# Minibinder mutations against a MoaD/ThiS family protein

The target is a MoaD/ThiS family protein from Candidatus Thermoplasmatota.

Target sequence: MKVKITRFPQDTSTIVEIKKGETVQMLLKKLQLRSDAVIVMRGSTPIPVDDTLDDEKELRILQVASGG

Starting binder, a 94-residue minibinder: SSLAFFRMIAAALASKQFRGKRMSARRHFRIFDTLYEFWLSENGPDEQVERDFEEFKRFFGEEAGVTPESEKEITGAEARAVVEKFLRKLRRRQ

In silico complex, binder last:
Amino acid sequence: MKVKITRFPQDTSTIVEIKKGETVQMLLKKLQLRSDAVIVMRGSTPIPVDDTLDDEKELRILQVASGG
Amino acid sequence: SSLAFFRMIAAALASKQFRGKRMSARRHFRIFDTLYEFWLSENGPDEQVERDFEEFKRFFGEEAGVTPESEKEITGAEARAVVEKFLRKLRRRQ
């Protein structure tokens, strides 16, 4: 299934193919993102990295700014 | 509303990747600022939420004994406890 991934604050979007039963953690790995560097949102709700992706159409990935 | 925003912060800190992770004050404040910017993009400016967020940042520094420049680290769970205390404070003002 295809999920629209929008990164915040850049507001850039990509389409990612995921398999039924994949987790948020597995999605982040595909995107080469560290789980401790982002917050994944389903709508306005932060979701844990061990959540399974079911019938998702859109997710947002909030990138937490790193210290300089 | 402010309650919704701070509940979002509490939910993020309760997640598996942060709950047990020791993080600096600077890191915690960046998480808060990231969530505030997201909330703002979704809901637009709100003077009460802005005031409560500024109050929250002062409250968090005092309660957790940290500042943005501090080397002290606390877990996401410890930070969530401070957020929950602030939520109780806000609910009493309602």

Every structure and every effect on binding described here is a computer prediction, not a laboratory measurement.

## Trial 1: F18Y

Problem: Does F18Y raise, lower or preserve predicted binding compared with the starting design, our first incumbent?

Solution: It lowers it. The binder's loop residue Phe18 rests against the target's Asp36 and Ile39. Tyrosine trades those contacts for a hydrogen bond to the backbone of target Val38, and binder Thr34 loses touch with target Leu62. The new bond apparently does not repay the lost packing, so Phe18 stays.

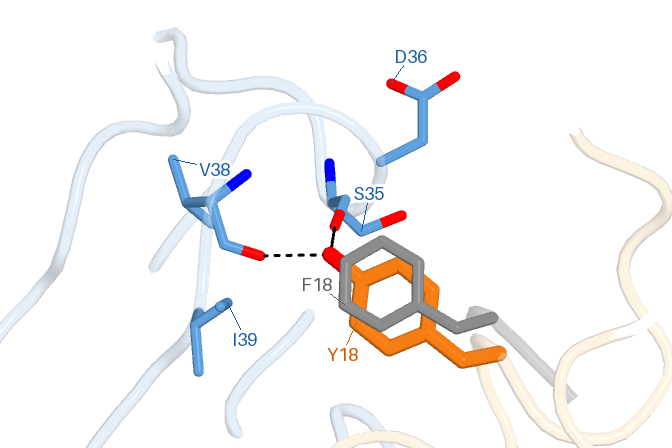
F18Y beside target Asp36, Val38 and Ile39, with the old side chain in gray, the new one in orange and the target's residues in blue. Dashes in these pictures mark polar contacts in a single prediction; the text follows the consensus of the predictions, so the two can differ.

## Trial 2: T34S and L35F

Problem: How is binding expected to compare with the incumbent after T34S and L35F?

Solution: It is likely much impaired. Both sit in the binder's second helix. Position 34 shifts from target Leu62 to Val64, while Phe35 extends leucine's contact with target Ile39 to Met41 and Leu62. Binder Gln17 gains hydrogen bonds to the target's backbone, and binder Arg30 leaves target Ala65. The contacts do not explain so large a drop, and this trial cannot assign it to either mutation.

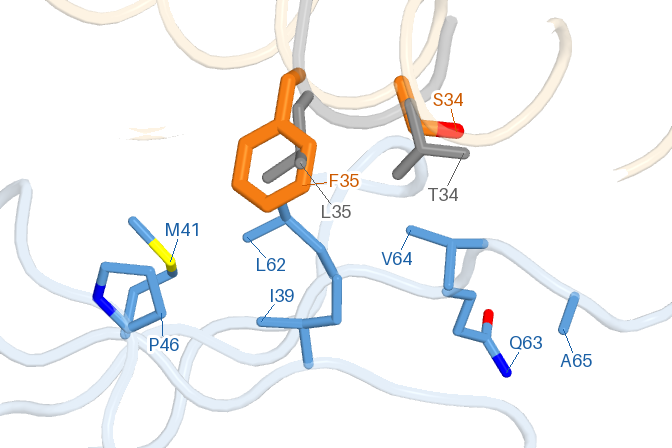
T34S and L35F with target Ile39, Met41, Leu62 and Val64.

## Trial 3: Q17E and I31V

Problem: With Q17E and I31V, is predicted binding tighter, looser or the same?

Solution: Looser. In the binder's loop, Gln17 touches target Ser35 and Val49. Glutamate keeps Val49 and hydrogen bonds to its backbone, but gives up Ser35. In the second helix, Val31 settles against target Val64, which isoleucine only grazes, while binder Arg30 and Thr34 lose their contacts. A negative charge near target Asp50 may be unwelcome, though the two mutations are not separated.

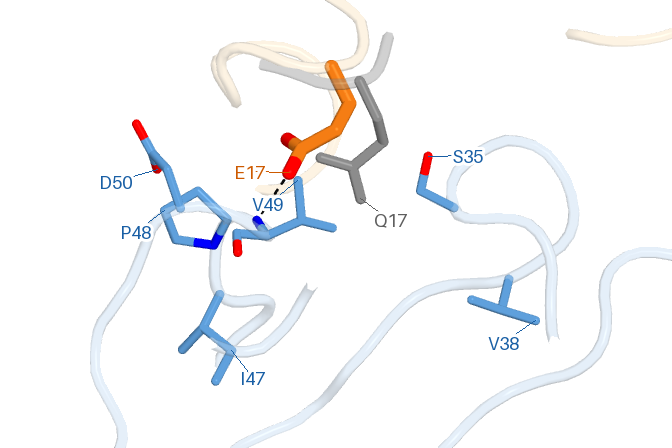
Q17E near target Ser35, Val49 and Asp50.

## Trial 4: L35W

Problem: Is L35W predicted to raise, lower or preserve binding?

Solution: It lowers it sharply. The binder's Leu35 makes a hydrophobic contact with target Ile39. With tryptophan there, the binder cannot be placed reliably on the target, so there are no new contacts to interpret. The double ring is plausibly too bulky for this spot.

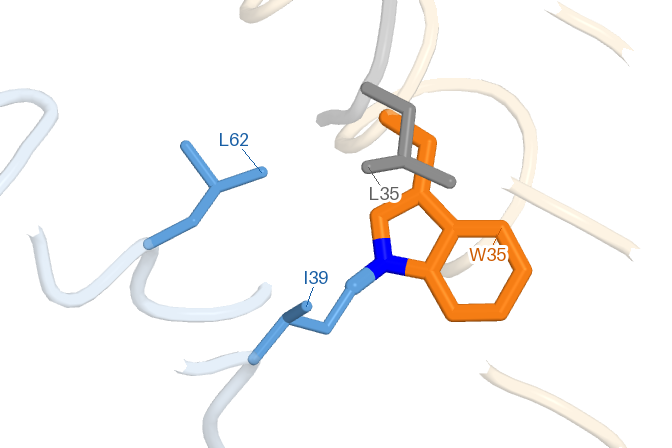
L35W with target Ile39 and Leu62.

## Trial 5: F18L and E37Y

Problem: What is the expected outcome of F18L and E37Y relative to the incumbent?

Solution: Binding is likely impaired. Binder Leu18 fails to hold phenylalanine's contacts with target Asp36 and Ile39, while Tyr37, in the second helix, meets target Phe8 just as glutamate does. Binder Gln17 gains a backbone hydrogen bond to target Ser35, but binder Arg30 and Thr34 lose their partners. The shorter reach at position 18 is a reasonable suspect, although Tyr37 may contribute.

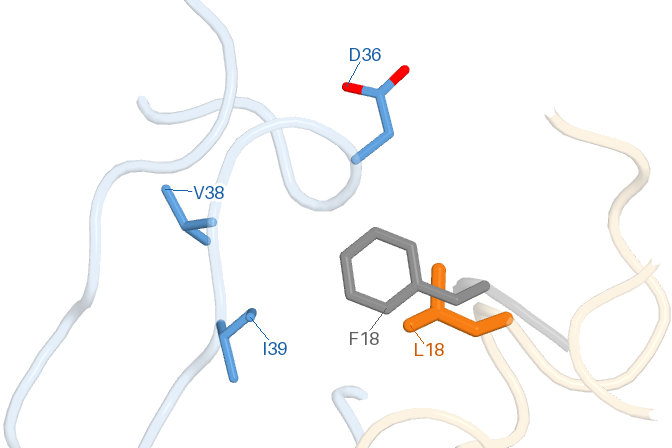
F18L beside target Asp36, Val38 and Ile39.

## Trial 6: T34S

Problem: What is the predicted verdict on T34S alone: tighter, looser or the same?

Solution: Looser. Binder Thr34 leans on target Leu62, whereas serine only brushes the stretch from Leu62 to Ala65. Serine keeps the hydroxyl and lacks the methyl group, which suggests that threonine's nonpolar part is what suits this surface. The drop is smaller than in trial 2, so L35F probably adds to the loss there.

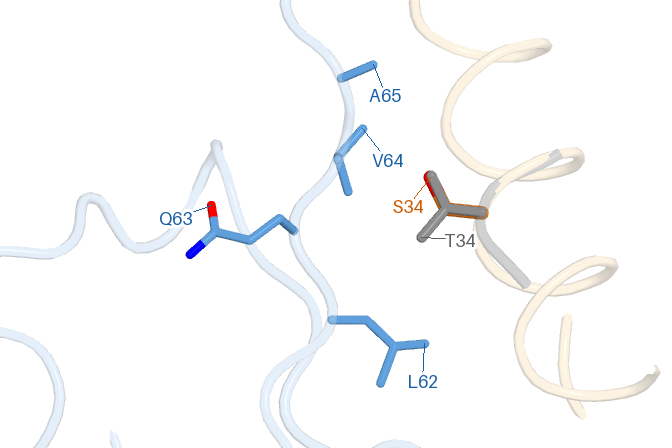
T34S along target Leu62, Gln63, Val64 and Ala65.

## Trial 7: R27A and E37V

Problem: Do R27A and E37V raise, lower or preserve modelled binding?

Solution: They lower it. From the binder's second helix, Arg27 hydrogen bonds to the backbone of target Asp36. Alanine has no side-chain donor and merely skims target Gly67. Binder Val37 keeps the contact with target Phe8. The missing hydrogen bond is the most visible cost, but neither mutation is tested alone.

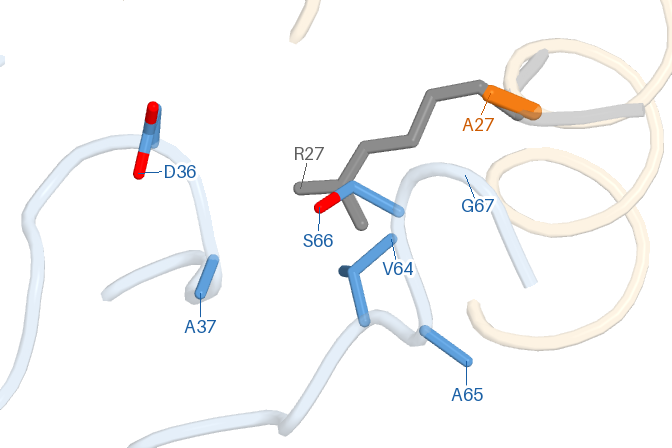
R27A with target Asp36 and Gly67.

## Trial 8: A11P and L35V

Problem: How should A11P and L35V be expected to fare against the incumbent?

Solution: Binding is likely impaired. Binder Pro11 keeps alanine's contact with target Pro46, but the shorter Val35 hardly reaches target Ile39. Binder Met8 and Ala12 pick up target Ser44 and Ile39, respectively, while binder Thr34 loses target Leu62. Proline may strain the first helix, and valine may leave a gap. Either could account for the result.

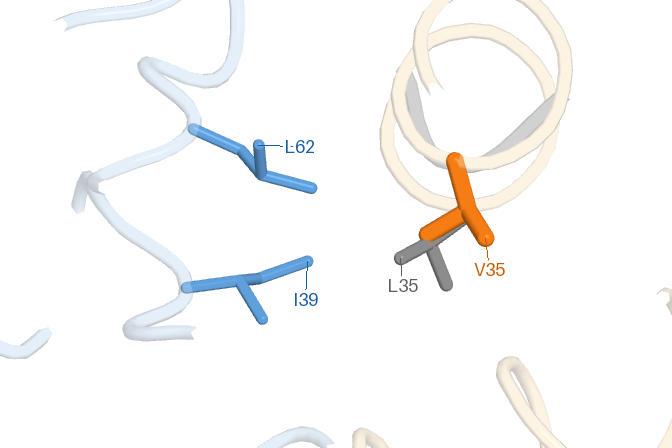
L35V with target Ile39 and Leu62.

## Trial 9: A11V and F38L

Problem: Do A11V and F38L make predicted binding tighter, looser or the same?

Solution: Much looser, with no dependable placement of the binder. In the incumbent, binder Ala11 sits against target Pro46, and binder Phe38 spreads across target Phe8, Met41, Arg60 and Leu62. Valine could crowd the first site, and leucine lacks the broad aromatic face that fills the second. Their separate effects remain unknown.

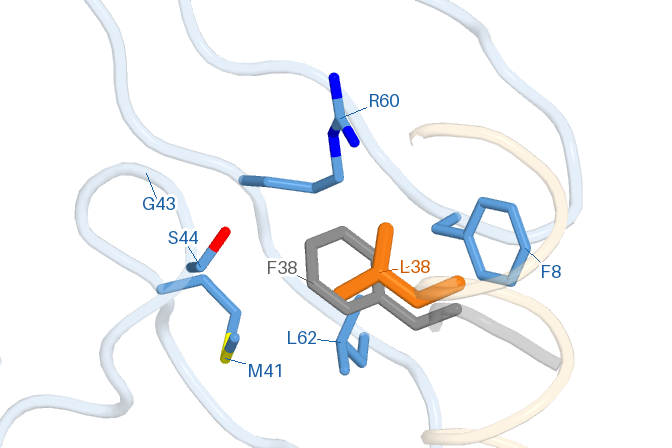
F38L among target Phe8, Met41, Arg60 and Leu62.

## Trial 10: R30Q and L35F

Problem: Are R30Q and L35F predicted to raise, lower or preserve binding?

Solution: They lower it. Binder Gln30 loosens arginine's contact with target Ala65, while Phe35 reaches beyond target Ile39 to Met41, Pro46 and Leu62. Binder Gln17 adds hydrogen bonds to the backbone of target Ser35 and Val38, and binder Arg27 meets target Val64. These gains do not explain the outcome. As in trial 2, a design with Phe35 touches more of the target and still falls behind.

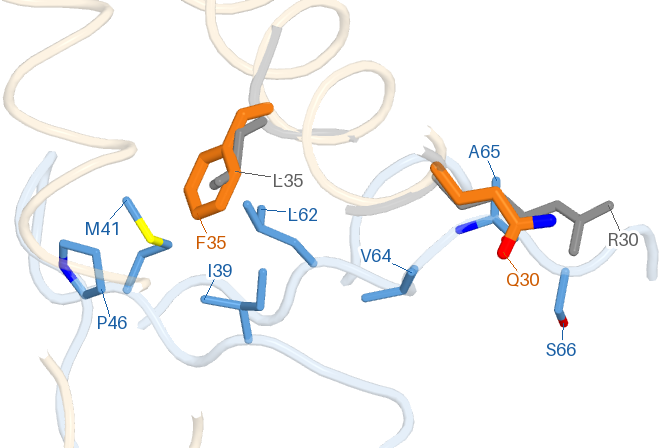
R30Q and L35F with target Ile39, Met41, Pro46, Leu62 and Ala65.

## Trial 11: Q17F

Problem: What binding outcome is expected for Q17F relative to the incumbent?

Solution: It is likely impaired. The binder's new ring keeps target Ser35 but exchanges Val49 for Asp36. That puts a hydrophobic side chain against polar residues, which may suit it poorly. Given trial 3 as well, neutral, polar glutamine looks the best fit among those tried.

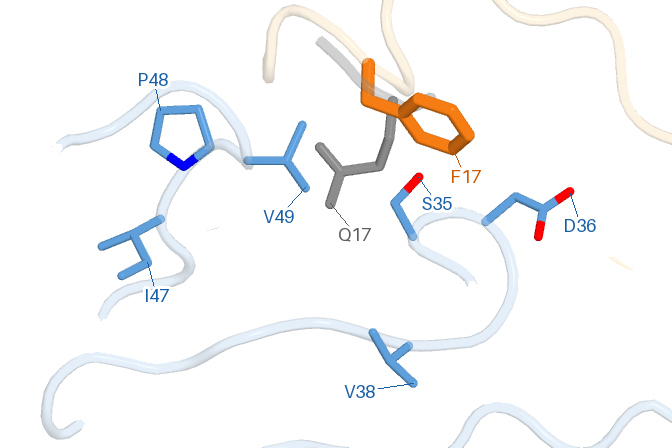
Q17F near target Ser35, Asp36 and Val49.

## Trial 12: R30K

Problem: Is the prediction for R30K tighter, looser or the same binding?

Solution: About the same. Lysine keeps both the positive charge and the contact between the binder's second helix and target Ala65. Arginine's guanidinium group seems to offer nothing special here. With no clear gain, the incumbent keeps Arg30.

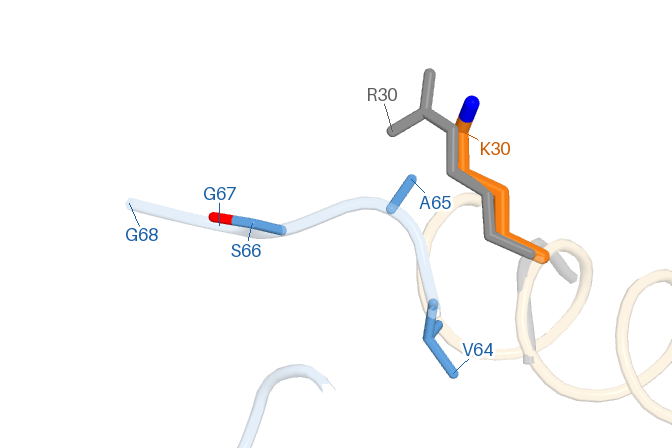
R30K beside target Val64, Ala65 and Ser66.

## Trial 13: R30L and S41D

Problem: Do R30L and S41D raise, lower or preserve predicted binding?

Solution: They roughly preserve it. Binder Leu30 still touches target Ala65, and Asp41, further along the second helix, touches target Phe8 as serine does. Unless the effects cancel, position 30 needs no charge and position 41 tolerates one. Neither mutation is carried forward.

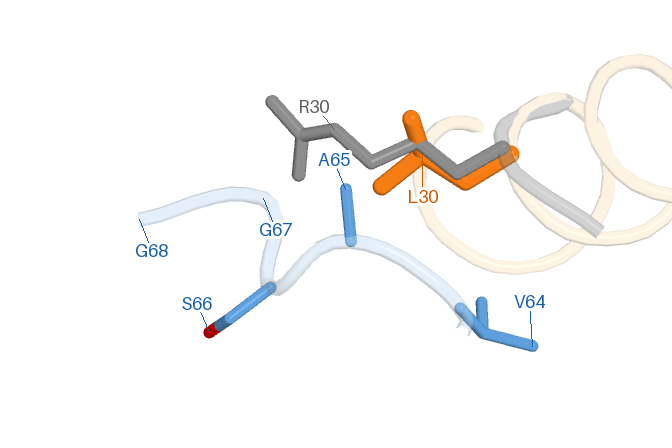
R30L beside target Val64, Ala65 and Ser66.

## Trial 14: E37P

Problem: How is E37P expected to bind compared with the incumbent?

Solution: Likely less well. Binder Pro37 retains glutamate's contact with target Phe8, but binder Thr34, a turn away, loses target Leu62. Proline lacks the backbone NH that a helix uses for hydrogen bonding, so the cost may come from distorting the second helix.

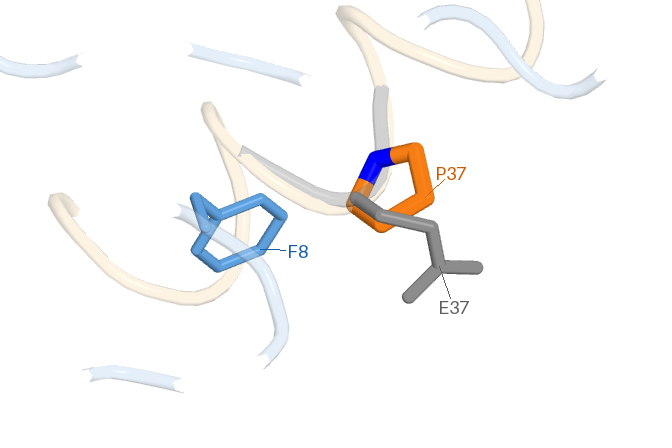
E37P next to target Phe8.

## Trial 15: S15L

Problem: What is the predicted verdict on S15L: tighter, looser or the same?

Solution: Tighter. Ser15, in the loop after the binder's first helix, touches only target Pro48. Leucine lies along target Pro46, Ile47 and Pro48, and probably helps by covering nonpolar surface that serine leaves open. The gain comes even though binder Arg30 loses target Ala65 and binder Thr34 loses target Leu62, so those particular pairings appear dispensable. The S15L design becomes the incumbent.

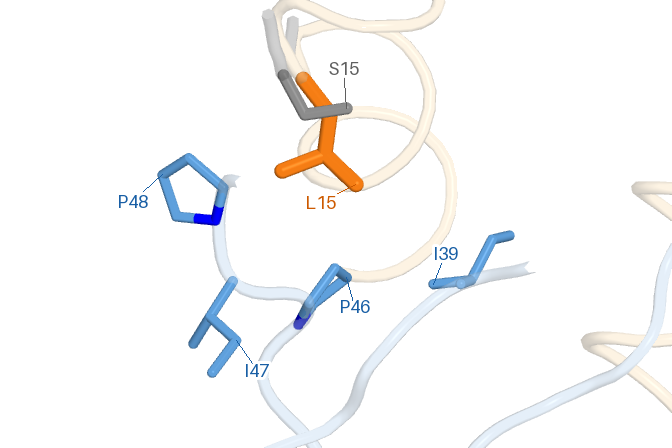
S15L along target Pro46, Ile47 and Pro48.

## Trial 16: L15I and F38A

Problem: Are L15I and F38A predicted to raise, lower or preserve binding?

Solution: They lower it. Binder Ile15 keeps target Pro46 and Pro48 but misses Ile47. Binder Ala38 retains target Phe8 and Leu62, loses Met41, and swaps packing against Arg60 for a hydrogen bond from its own backbone. Binder Ser41 also bonds to target Arg60. These polar additions seem not to replace the nonpolar coverage lost at the two sites. The drop is milder than in trial 9, so losing the ring need not unseat the binder.

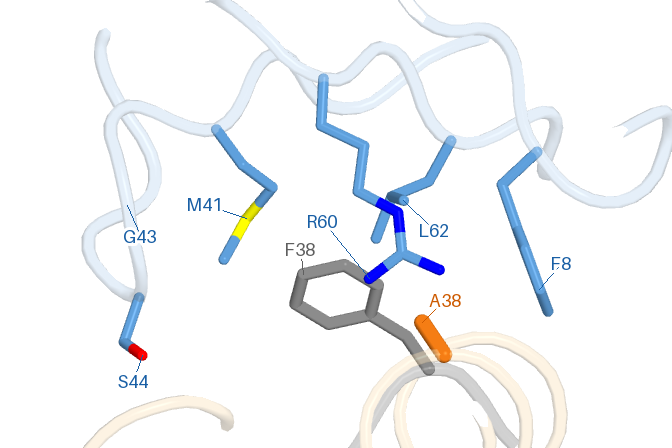
F38A among target Phe8, Met41, Arg60 and Leu62.

## Trial 17: A11G and L15S

Problem: What is expected of A11G and L15S relative to the incumbent?

Solution: Binding is likely impaired. Without alanine's methyl group, binder Gly11 scarcely meets target Pro46, and Ser15 retreats to target Pro48 alone. Binder Gln17 regains target Val49. Undoing the improvement from trial 15 probably explains at least part of the loss, and glycine may also loosen the first helix. Ala11 and Leu15 stay.

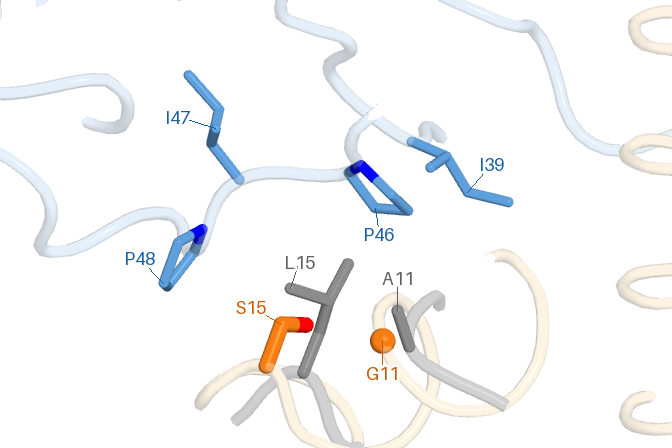
L15S and A11G with target Pro46, Ile47 and Pro48.

## Trial 18: T34V and I74F

Problem: With T34V and I74F, is modelled binding tighter, looser or the same?

Solution: Tighter. In the incumbent, binder Thr34 rests against target Val64. Valine keeps that contact and replaces the hydroxyl with a methyl group, plausibly a better match for a hydrophobic partner. Position 74, on the binder's second strand, has no lasting contact with the target before or after, though it could act through the binder's fold. The credit belongs to the pair, and both join the incumbent.

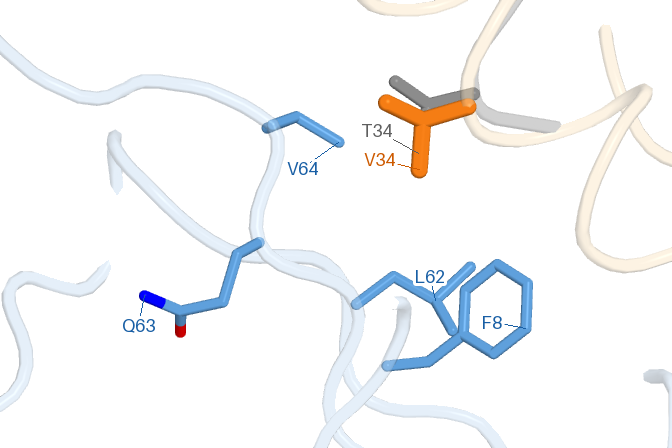
T34V near target Leu62, Gln63 and Val64.

## Trial 19: E37Q

Problem: Does E37Q raise, lower or preserve predicted binding?

Solution: It essentially preserves it. Glutamine is close to glutamate in size and touches the same target residue, Phe8. The negative charge at binder position 37 therefore seems unimportant. The incumbent keeps Glu37.

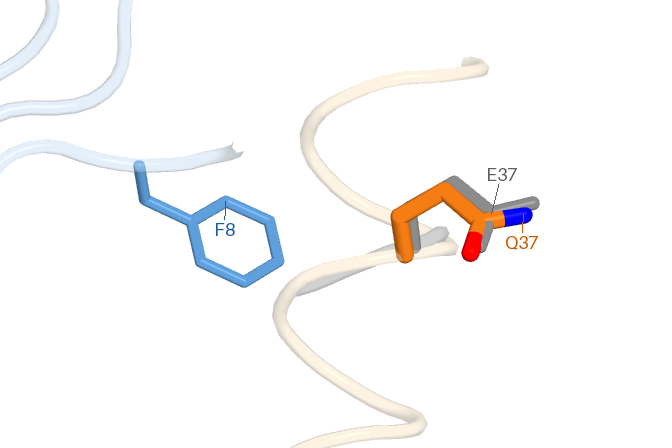
E37Q next to target Phe8.

## The final design

The best design carries S15L, T34V and I74F. It is predicted to bind far better than the starting design, and its interface is modelled with confidence.

Final sequence: SSLAFFRMIAAALALKQFRGKRMSARRHFRIFDVLYEFWLSENGPDEQVERDFEEFKRFFGEEAGVTPESEKEFTGAEARAVVEKFLRKLRRRQ

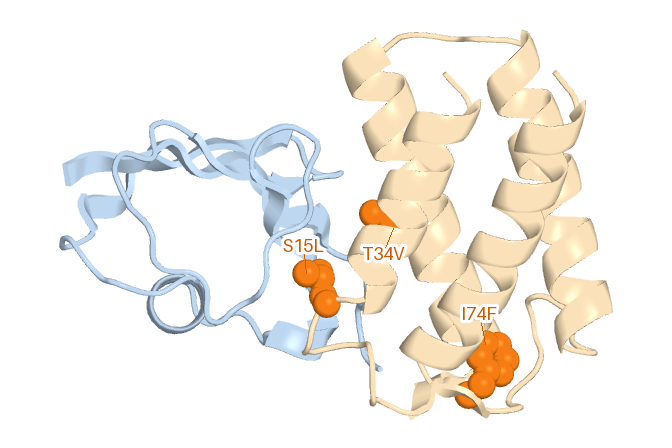
The whole final complex, with the target in pale blue, the binder in pale orange and the side chains that differ from the start as orange spheres.

## What this target wants from a binder

The predictions favor nonpolar cover over the target's Pro46, Ile47 and Pro48. Leucine at binder position 15 is the one improvement traced to a single mutation. Beside it, binder Met8, Ala11 and Ala12 all meet target Pro46, and every design that replaces Ala11 fares worse, though always with a second mutation.

Along the binder's second helix, they favor hydrophobic side chains of the right size: Phe38 across target Phe8, Met41, Arg60 and Leu62, Leu35 against target Ile39, and Val34, tested only with Phe74, against target Val64. In the loop, they favor the plain aromatic ring of Phe18 against target Asp36 and Ile39, with neutral, polar Gln17 next door.

Polar contacts complete the modelled interface. Binder Arg27 hydrogen bonds to the backbone of target Asp36, and binder Lys16, Lys21 and Glu42 form salt bridges with target Asp50, Asp36 and Arg60, respectively, although no trial tests those bridges. Binder positions 30, 37 and 41 appear to allow some freedom in charge.

The predictions argue against tryptophan at binder position 35 and, less directly, phenylalanine or valine there. They also disfavor serine at 34, proline at 37, tyrosine at 18 and phenylalanine at 17. Added hydrogen bonds or wider contacts are no guarantee of better predicted binding, and the clearest gain comes from extending nonpolar cover while leaving the main hydrophobic side chains in place.